# Mutating an antibody Fv against a Brucellaceae DUF2293 protein

The target is a DUF2293 domain-containing protein from Brucellaceae: MAVSAKRRKDIAQALTLLAPRMPFYDAEQIREAASAPHMRALTAQNAVRLAALAYIRHIYTDYDKLRDEGLDKDSALYWINDQVIEILNQWSATKLMSDSDHSIIP

The starting Fv, with heavy (HC) and light (LC) chains each numbered sequentially: VH: EVQLVESGGGLVQPGGSLKLSCAASGFTRSYYYIHWVRQASGKGLEWVGRIKMRGDSPATAYAASMRGRLTISRDDSKNTAFLQMNSLKSDDTAMYYCVIEIVDILTQWGQGTLVTVSS VL: DIVMTQSPLSLSVTPGEPASISCRSSQSLLSVYGLNFLEWYLQKPGQSPQPLIYLASIRASGVPDRFSGSGSGTDFTLKIIRVEAEDAGTYYCMQQISKSRTFGQGTRLEIK

The predicted pose of the binder on its target:
Amino acid sequence: MAVSAKRRKDIAQALTLLAPRMPFYDAEQIREAASAPHMRALTAQNAVRLAALAYIRHIYTDYDKLRDEGLDKDSALYWINDQVIEILNQWSATKLMSDSDHSIIP
Amino acid sequence: EVQLVESGGGLVQPGGSLKLSCAASGFTRSYYYIHWVRQASGKGLEWVGRIKMRGDSPATAYAASMRGRLTISRDDSKNTAFLQMNSLKSDDTAMYYCVIEIVDILTQWGQGTLVTVSS
Amino acid sequence: DIVMTQSPLSLSVTPGEPASISCRSSQSLLSVYGLNFLEWYLQKPGQSPQPLIYLASIRASGVPDRFSGSGSGTDFTLKIIRVEAEDAGTYYCMQQISKSRTFGQGTRLEIK
Repeated sequence: MAVSAKRRKDIAQALTLLAPRMPFYDAEQIREAASAPHMRALTAQNAVRLAALAYIRHIYTDYDKLRDEGLDKDSALYWINDQVIEILNQWSATKLMSDSDHSIIP
Repeated sequence: EVQLVESGGGLVQPGGSLKLSCAASGFTRSYYYIHWVRQASGKGLEWVGRIKMRGDSPATAYAASMRGRLTISRDDSKNTAFLQMNSLKSDDTAMYYCVIEIVDILTQWGQGTLVTVSS
Repeated sequence: DIVMTQSPLSLSVTPGEPASISCRSSQSLLSVYGLNFLEWYLQKPGQSPQPLIYLASIRASGVPDRFSGSGSGTDFTLKIIRVEAEDAGTYYCMQQISKSRTFGQGTRLEIK
């Protein structure tokens, strides 16, 4: 067991706060990703933010396809932005991207 | 806890083939990536390629120097990635590591499996 | 491929003194989200590489605060305030902005 019960609870609470309409299936996967050991240096909210955005990008967008076709990371991110926003709206989770402050990543 | 176990290394003659395996455990629900990284004795780290696990698409990518000789594949039911190496040359002799990427970050490395290409 | 260039390639340091390792990339590693996709690894003798710094400046779990990473765009630096014997090994930078990851050549740190 690499993550404490308190940390697991904090992550679950952050997920509910940041993405209250996220489907249960997606929430299970994002909670596991946010609980990964390398995420321990981050707040629970930032761990959930990074895990959720990566999950949307790789599961619900054309990101991987565009990268395989030769687009660099920034061009692919630009192209898929509307796809990400659509998912965030469905999850009532626009707060995940409303913070443009780079300092949220310590 | 995430663990990675590589296997399949050994001694092979030039022109031969080997298939390496990387079995992942401890990350059970979501997509992840397995990367292959190699290191010749006394040399630096060289990225070989990667594959997406548990996605609709394997989303493979390879280093330019490896294209055409190496194939990365997966068996999601066993959480295992494979590195198929064909037409091996002596400069393919190296320790081969697998590395898991979770949330865009390479994190845990396996212990490595040694491939020796020698006549 | 994005070329990663480290300097120095070898460094010998007296315990307690500082060390600084530079990493330069052939292309910017700064994303549109303002994150620098640059990692630092330490490979101690006889071991697999281990993560040291994520996203140019975030220490990996268990890494002492004497280690710090800085820089943006194409120029990055790893600093060790007071080197200890356990810090010996080879340090690598790696870019993650491109799907084809590339490493620097490595910097061997020896303790006098």

Every structure and binding outcome here comes from computation rather than measurement.

## HC loop 1 and the LC loops

What does HC Y33W do, given that the tyrosine rests against target H58 and hydrogen bonds to it and to target D64?

Result: It is predicted to diminish binding, so the starting design remains the reference. Tryptophan touches both residues without hydrogen bonding. HC S30 gains bonds to target Q29, but HC F27 loses its packing and HC R29 its salt bridge, suggesting that the larger ring disturbs the loop.

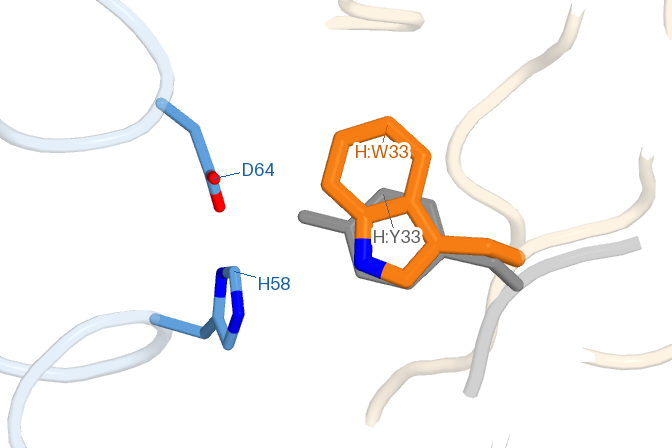
HC Y33W, with the old side chain in gray, the new one in orange, and target H58 and D64 in blue. Throughout, dashed lines are the polar contacts of just the one model drawn; only those that persist from model to model count as bonds in the text.

LC K99 forms a salt bridge with target D68 and hydrogen bonds to the backbone of target R67. How does LC K99P fare?

Result: Predicted binding is about the same, and the reference stays. Proline lies against target R67, while HC Y31 loses its hydrogen bond to the target A54 backbone. The lysine's polar contacts may be worth little, or the new packing may offset their loss.

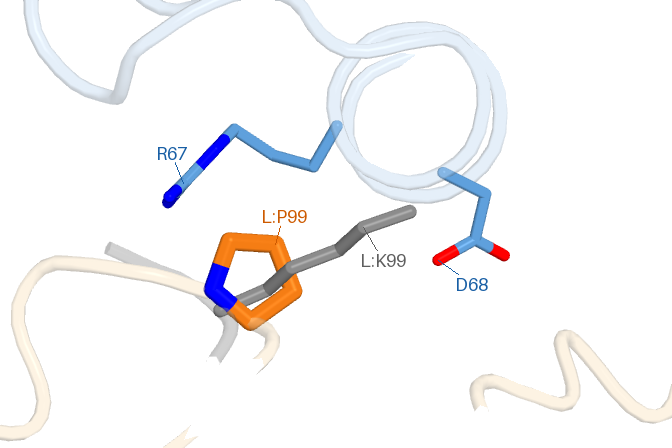
LC K99P beside target R67 and D68.

What about LC Q96S, at a glutamine with no lasting contact to the target?

Result: This mutation is predicted to diminish binding and is set aside. Serine makes no lasting contact either, so the contacts do not explain the loss.

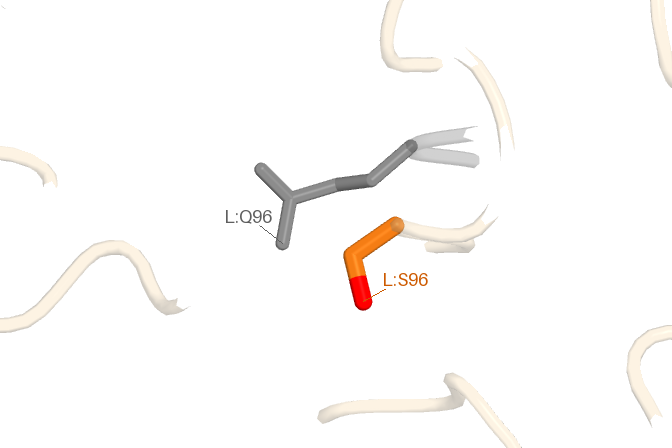
LC Q96S, with no target residue near enough to show.

LC F37 grazes target K73, and LC S61 hydrogen bonds to target R40. What follows from LC F37N/S61R?

Result: Modelled binding hardly changes, and neither mutation is kept. Asparagine hydrogen bonds to target K73, while arginine lies against target R40, bringing positive charges together. A gain and a penalty may cancel, though neither is tested alone.

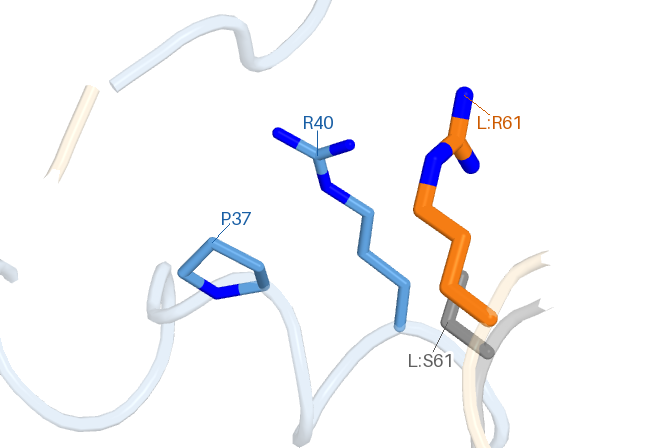
LC S61R near target P37 and R40.

## The HC core and LC loop 3

HC V103 nestles among target A33, M39, L50 and A51. What happens with HC V103P?

Result: Proline is predicted to diminish binding sharply and is dropped. No reliable arrangement of the complex emerges. Proline restricts the backbone and removes its amide hydrogen, which may keep the loop from fitting this hydrophobic patch.

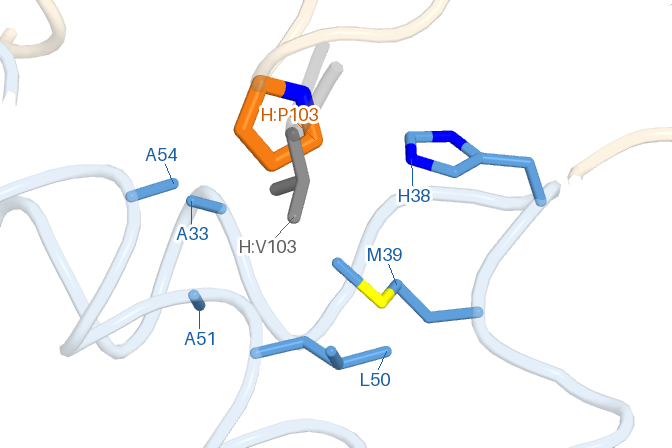
HC V103P with target A33, H38, M39, L50, A51 and A54.

How does HC Y31N compare, when the tyrosine lies against target Y55, H58 and I59 and hydrogen bonds to the target A54 backbone?

Result: It is predicted to diminish binding, and tyrosine stays. Of those contacts, asparagine keeps only target I59. Because the LC K99P design loses the bond to target A54 without evident cost, the missing aromatic packing is the likelier cause.

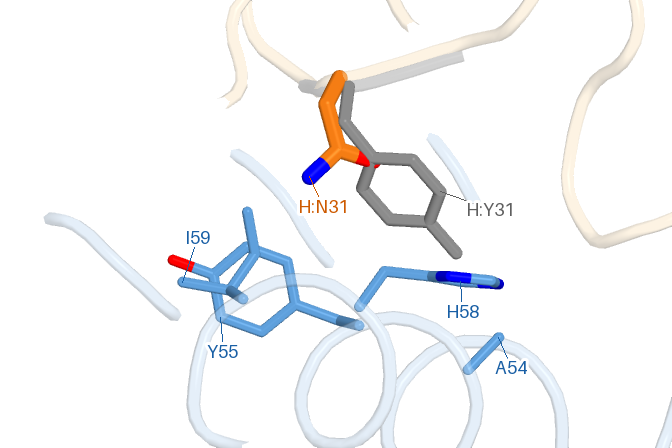
HC Y31N beside target A54, Y55, H58 and I59.

What if LC Q96S/K99P replaces both the glutamine that sits clear of the target and the lysine that engages target R67 and D68?

Result: The pair is predicted to boost binding and becomes the reference. Proline rests on target R67, and serine brushes target P106. Backbone hydrogen bonds appear from HC V103 to target H38 and from LC R59 to target R40, while HC Y31 loses its bond to target A54. Neither mutation helps alone, so they probably reshape the loop together.

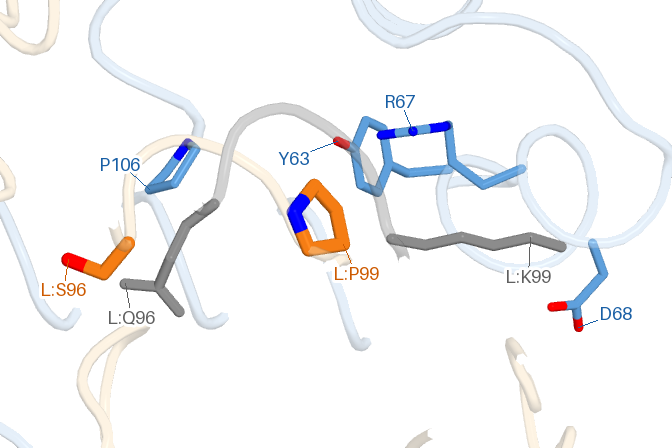
LC Q96S/K99P with target Y63, R67, D68 and P106.

## LC loop 1 and the surface around target H58

LC S31 has no stable partner on the target. What does LC S31D bring?

Result: Aspartate is predicted to boost binding and joins the reference. It packs against target K73 and forms a salt bridge with it. Nearby, LC V32 engages target D74 and LC Y33 meets target L77, although the newly gained bonds to target H38 and R40 disappear. Charge pairing plausibly draws this loop toward the target helix.

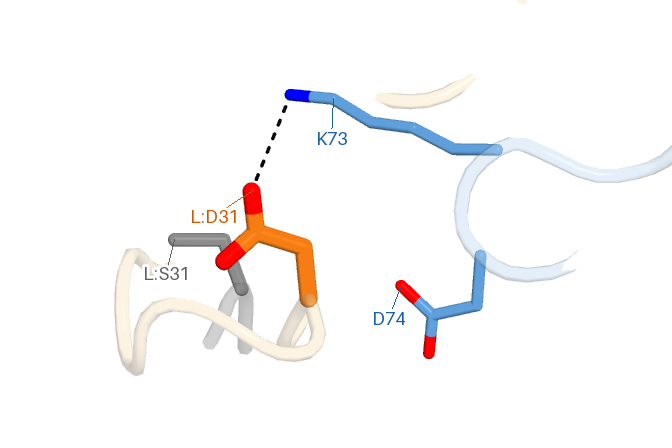
LC S31D near target K73 and D74, with the old binder overlaid on the new pose.

HC Y31 still lies against target Y55, H58 and I59, while HC D104 forms a salt bridge with target R57 and a hydrogen bond with target H58. What is the effect of HC Y31D/D104P?

Result: The design is predicted to diminish binding greatly and is discarded. It cannot be placed on the target with confidence. Lost aromatic packing, a lost charge pair and a constrained backbone could each contribute.

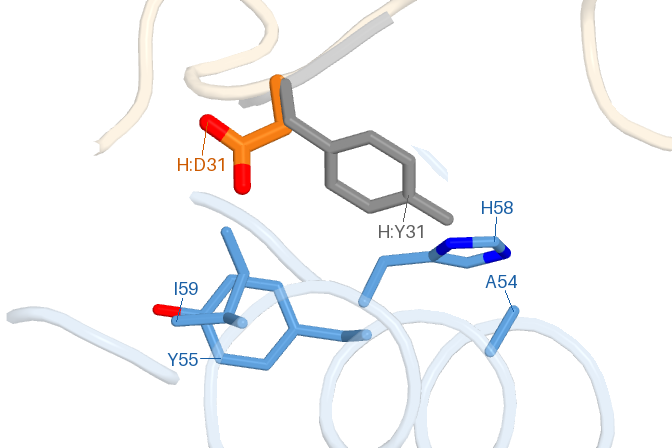
HC Y31D overlaid on the earlier design's pose, with target A54, Y55, H58 and I59.

LC L30 only skims target D74. How does LC L30R turn out?

Result: Predicted binding is essentially level, so leucine stays. Arginine also just skims target D74, while LC I58 picks up contact with target L42. No salt bridge forms, which may be why the opposite charge adds nothing evident.

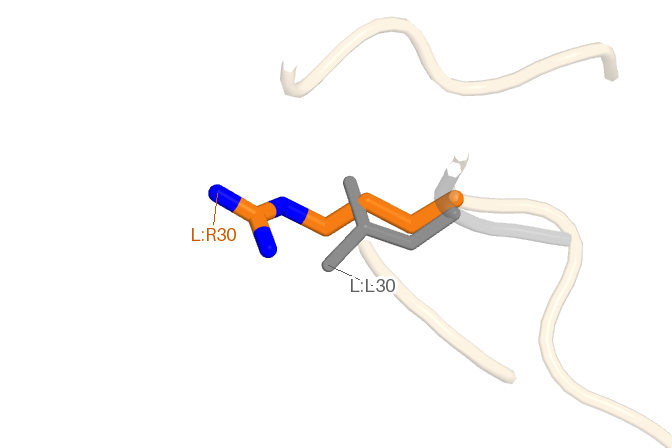
LC L30R, with no target residue within drawing range.

What does HC Y33I do in place of the tyrosine that hydrogen bonds to target H58 and D64?

Result: There is little change in predicted binding, and the reference holds. Isoleucine makes only glancing contact with target H58. The hydrogen bonds therefore seem dispensable here, which supports bulk as the trouble with tryptophan.

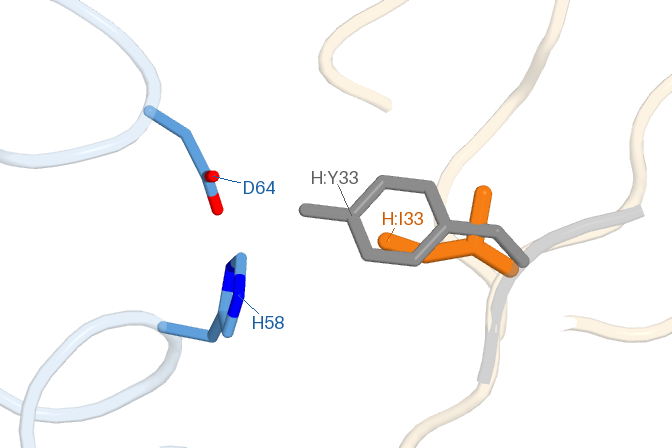
HC Y33I beside target H58 and D64.

How about HC Y33S with LC D31S, replacing that same tyrosine and the aspartate paired with target K73?

Result: Together they are predicted to diminish binding severely, and neither is kept. Neither serine holds a steady contact, and HC F27, T28 and R29 lose contacts at target E32 and A33. Undoing the helpful aspartate probably accounts for some of the loss, but the share of HC Y33S is not isolated.

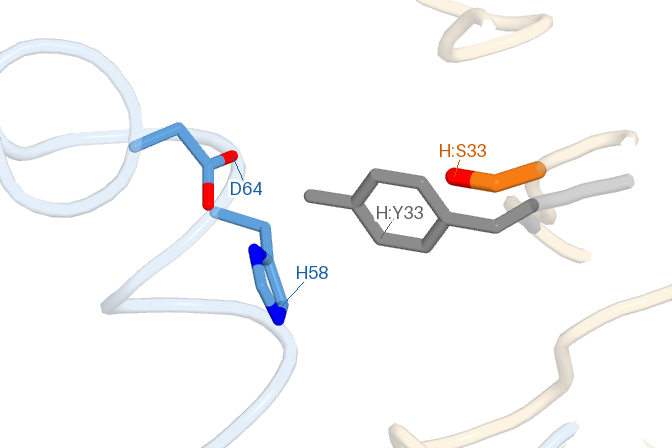
HC Y33S beside target H58 and D64.

HC F27 covers target E32 and A33, and LC D31 pairs with target K73. What comes of HC F27E with LC D31N?

Result: This combination is predicted to diminish binding by a wide margin and is dropped. The binder shifts, with glutamate close to the like-charged target E32 and asparagine just reaching target I104. HC T28 and R29 lose backbone bonds to target E32. Repulsion and the missing salt bridge are both plausible causes.

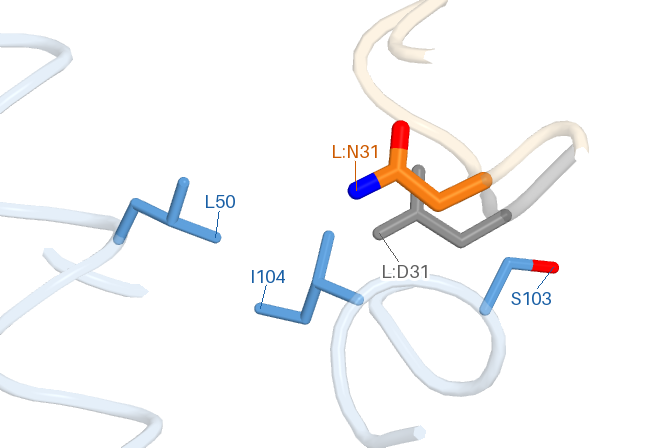
LC D31N with target L50, S103 and I104, the old binder overlaid on the new pose.

## The surfaces around target H38, D64 and K73

HC V103 sits among target A33, M39, L50 and A51, while LC Y54 leans on target H38 and hydrogen bonds to its backbone. How does HC V103L with LC Y54F fare?

Result: These conservative mutations are predicted to diminish binding, leaving the reference in place. Leucine loses target L50, and phenylalanine keeps the packing on target H38 but lacks the hydroxyl for the bond. Poorer shape fit, the missing bond or both may be responsible.

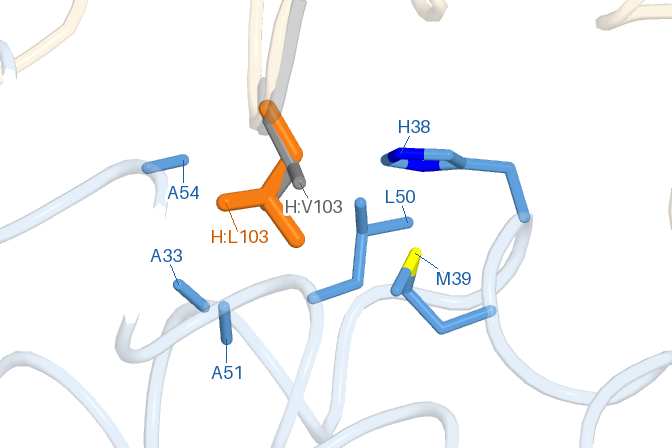
HC V103L with target A33, H38, M39, L50, A51 and A54.

LC Y33 lies against target L77 and M97, whereas LC R101 has no consistent target contact. What does LC Y33T/R101Y do?

Result: It is predicted to boost binding and becomes the reference. Threonine grazes target L77, and the new tyrosine lightly touches target R67 and K73. Elsewhere, HC T28 gains a hydrogen bond to target E32, HC K52 packs against target D64, and LC I58 meets target L42. Removing a positive charge near basic target residues may help, but neither mutation can be credited alone.

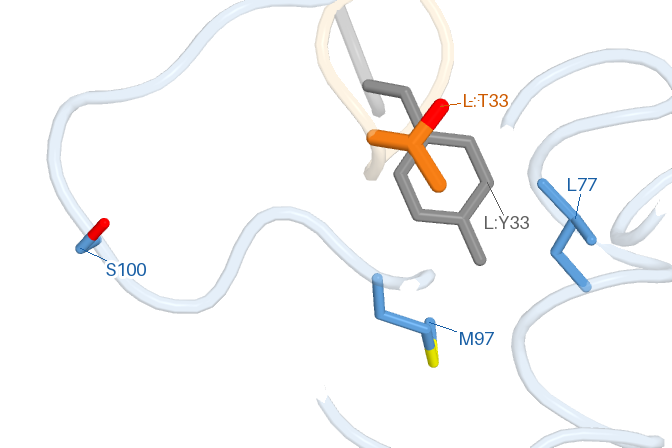
LC Y33T near target L77, M97 and S100.

HC K52 forms a salt bridge with target D64 and bonds to the target H58 backbone, while LC Y101 brushes target R67 and K73. What happens with HC K52N plus LC Y101D?

Result: The pair is predicted to diminish binding steeply and is not adopted. Asparagine scarcely reaches target D64 and D68, aspartate finds no steady partner, and HC Y33 loses its bond to target H58. Losing the lysine's reach and charge is a likely cause, though the LC mutation may contribute.

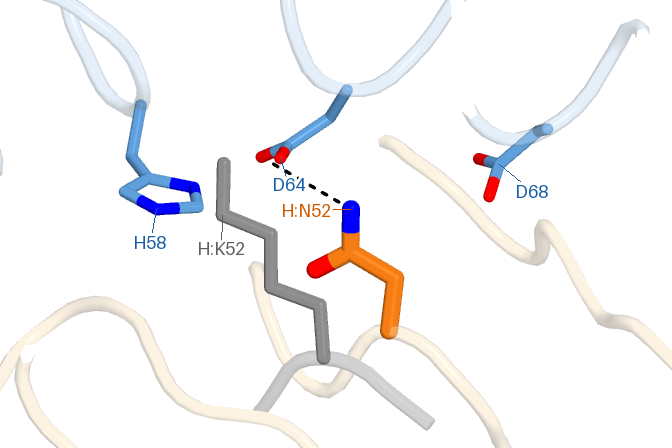
HC K52N beside target H58, D64 and D68.

HC T107 rests on target H38, and LC S96 now makes a backbone hydrogen bond with target K73. What about HC T107K with LC S96A?

Result: These mutations are predicted to diminish binding heavily, and both are dropped. The model yields no trustworthy complex, so contacts cannot explain why. Lysine may fit poorly beside target H38, or alanine may alter the LC loop.

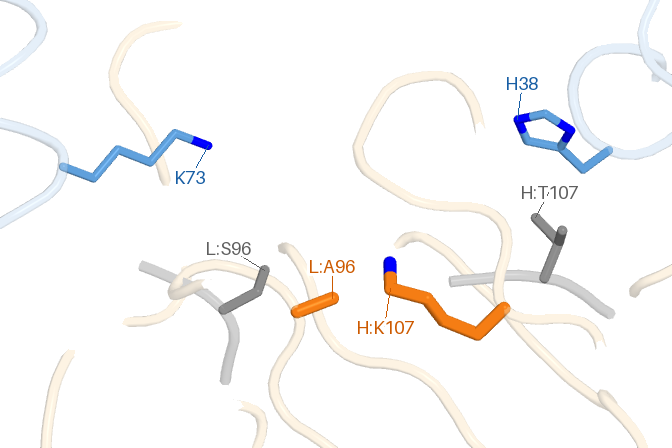
HC T107K and LC S96A with target H38 and K73.

How does HC T107E compare with the threonine resting on target H38?

Result: Glutamate is predicted to diminish binding, so threonine stays. The new side chain packs against target P37 and H38 and hydrogen bonds to the histidine's side chain and backbone. However, HC I102 loses its backbone bond to target H38, and LC I58 leaves target L42. The added contacts may displace more useful ones.

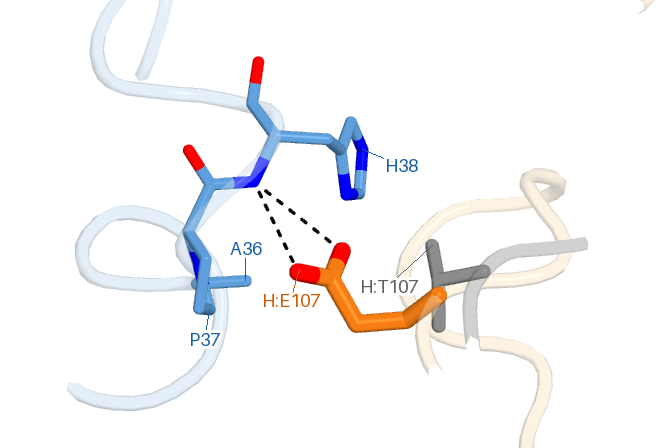
HC T107E beside target A36, P37 and H38.

## The whole interface

The best design carries LC S31D/Y33T/Q96S/K99P/R101Y with an unchanged HC. Together, these mutations are predicted to boost binding greatly over the start, and the interface is modelled with confidence.

Its sequence is: VH: EVQLVESGGGLVQPGGSLKLSCAASGFTRSYYYIHWVRQASGKGLEWVGRIKMRGDSPATAYAASMRGRLTISRDDSKNTAFLQMNSLKSDDTAMYYCVIEIVDILTQWGQGTLVTVSS VL: DIVMTQSPLSLSVTPGEPASISCRSSQSLLDVTGLNFLEWYLQKPGQSPQPLIYLASIRASGVPDRFSGSGSGTDFTLKIIRVEAEDAGTYYCMQSISPSYTFGQGTRLEIK

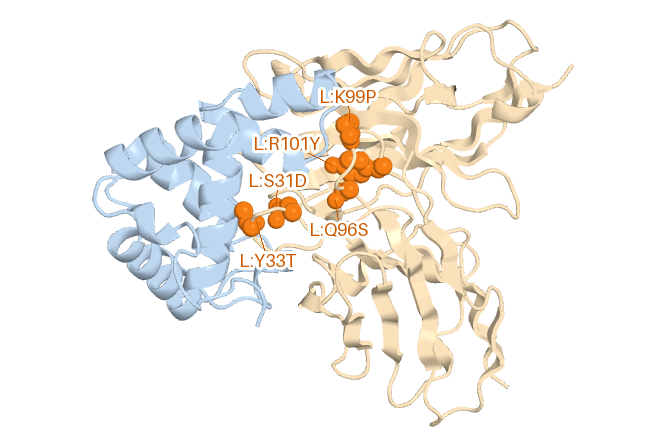
The final complex, with the target in pale blue, the binder in pale orange and side chains that differ from the start as orange spheres.

On the HC, the predictions favor a compact hydrophobic V103 against target A33, M39, L50 and A51, and an aromatic Y31 against target Y55, H58 and I59. They also favor a small T107 beside target H38, which HC I102 and LC Y54 engage too. HC K52 and D104 complement the charges of target D64 and R57, and HC F27 through S30 cover the target helix from E28 to A33, although mutations at these sites are either untested or tested only in pairs. HC position 33 accepts tyrosine or isoleucine.

On the LC, the predictions favor S96 together with P99, whose loop lies along target R67 to K73, and T33 together with Y101. They also favor aspartate at LC position 31. It first pairs with target K73 but lies against target D74 and L77 in the best design, so its value may extend beyond that salt bridge.

The predictions argue against proline at HC 103, tryptophan at HC 33, asparagine at HC 31 and glutamate at HC 107. Paired mutations also suggest caution about shortening HC K52 or placing an acid beside target E32. Extra hydrogen bonds alone are a poor guide, because what a mutation adds locally can cost its neighbors their fit.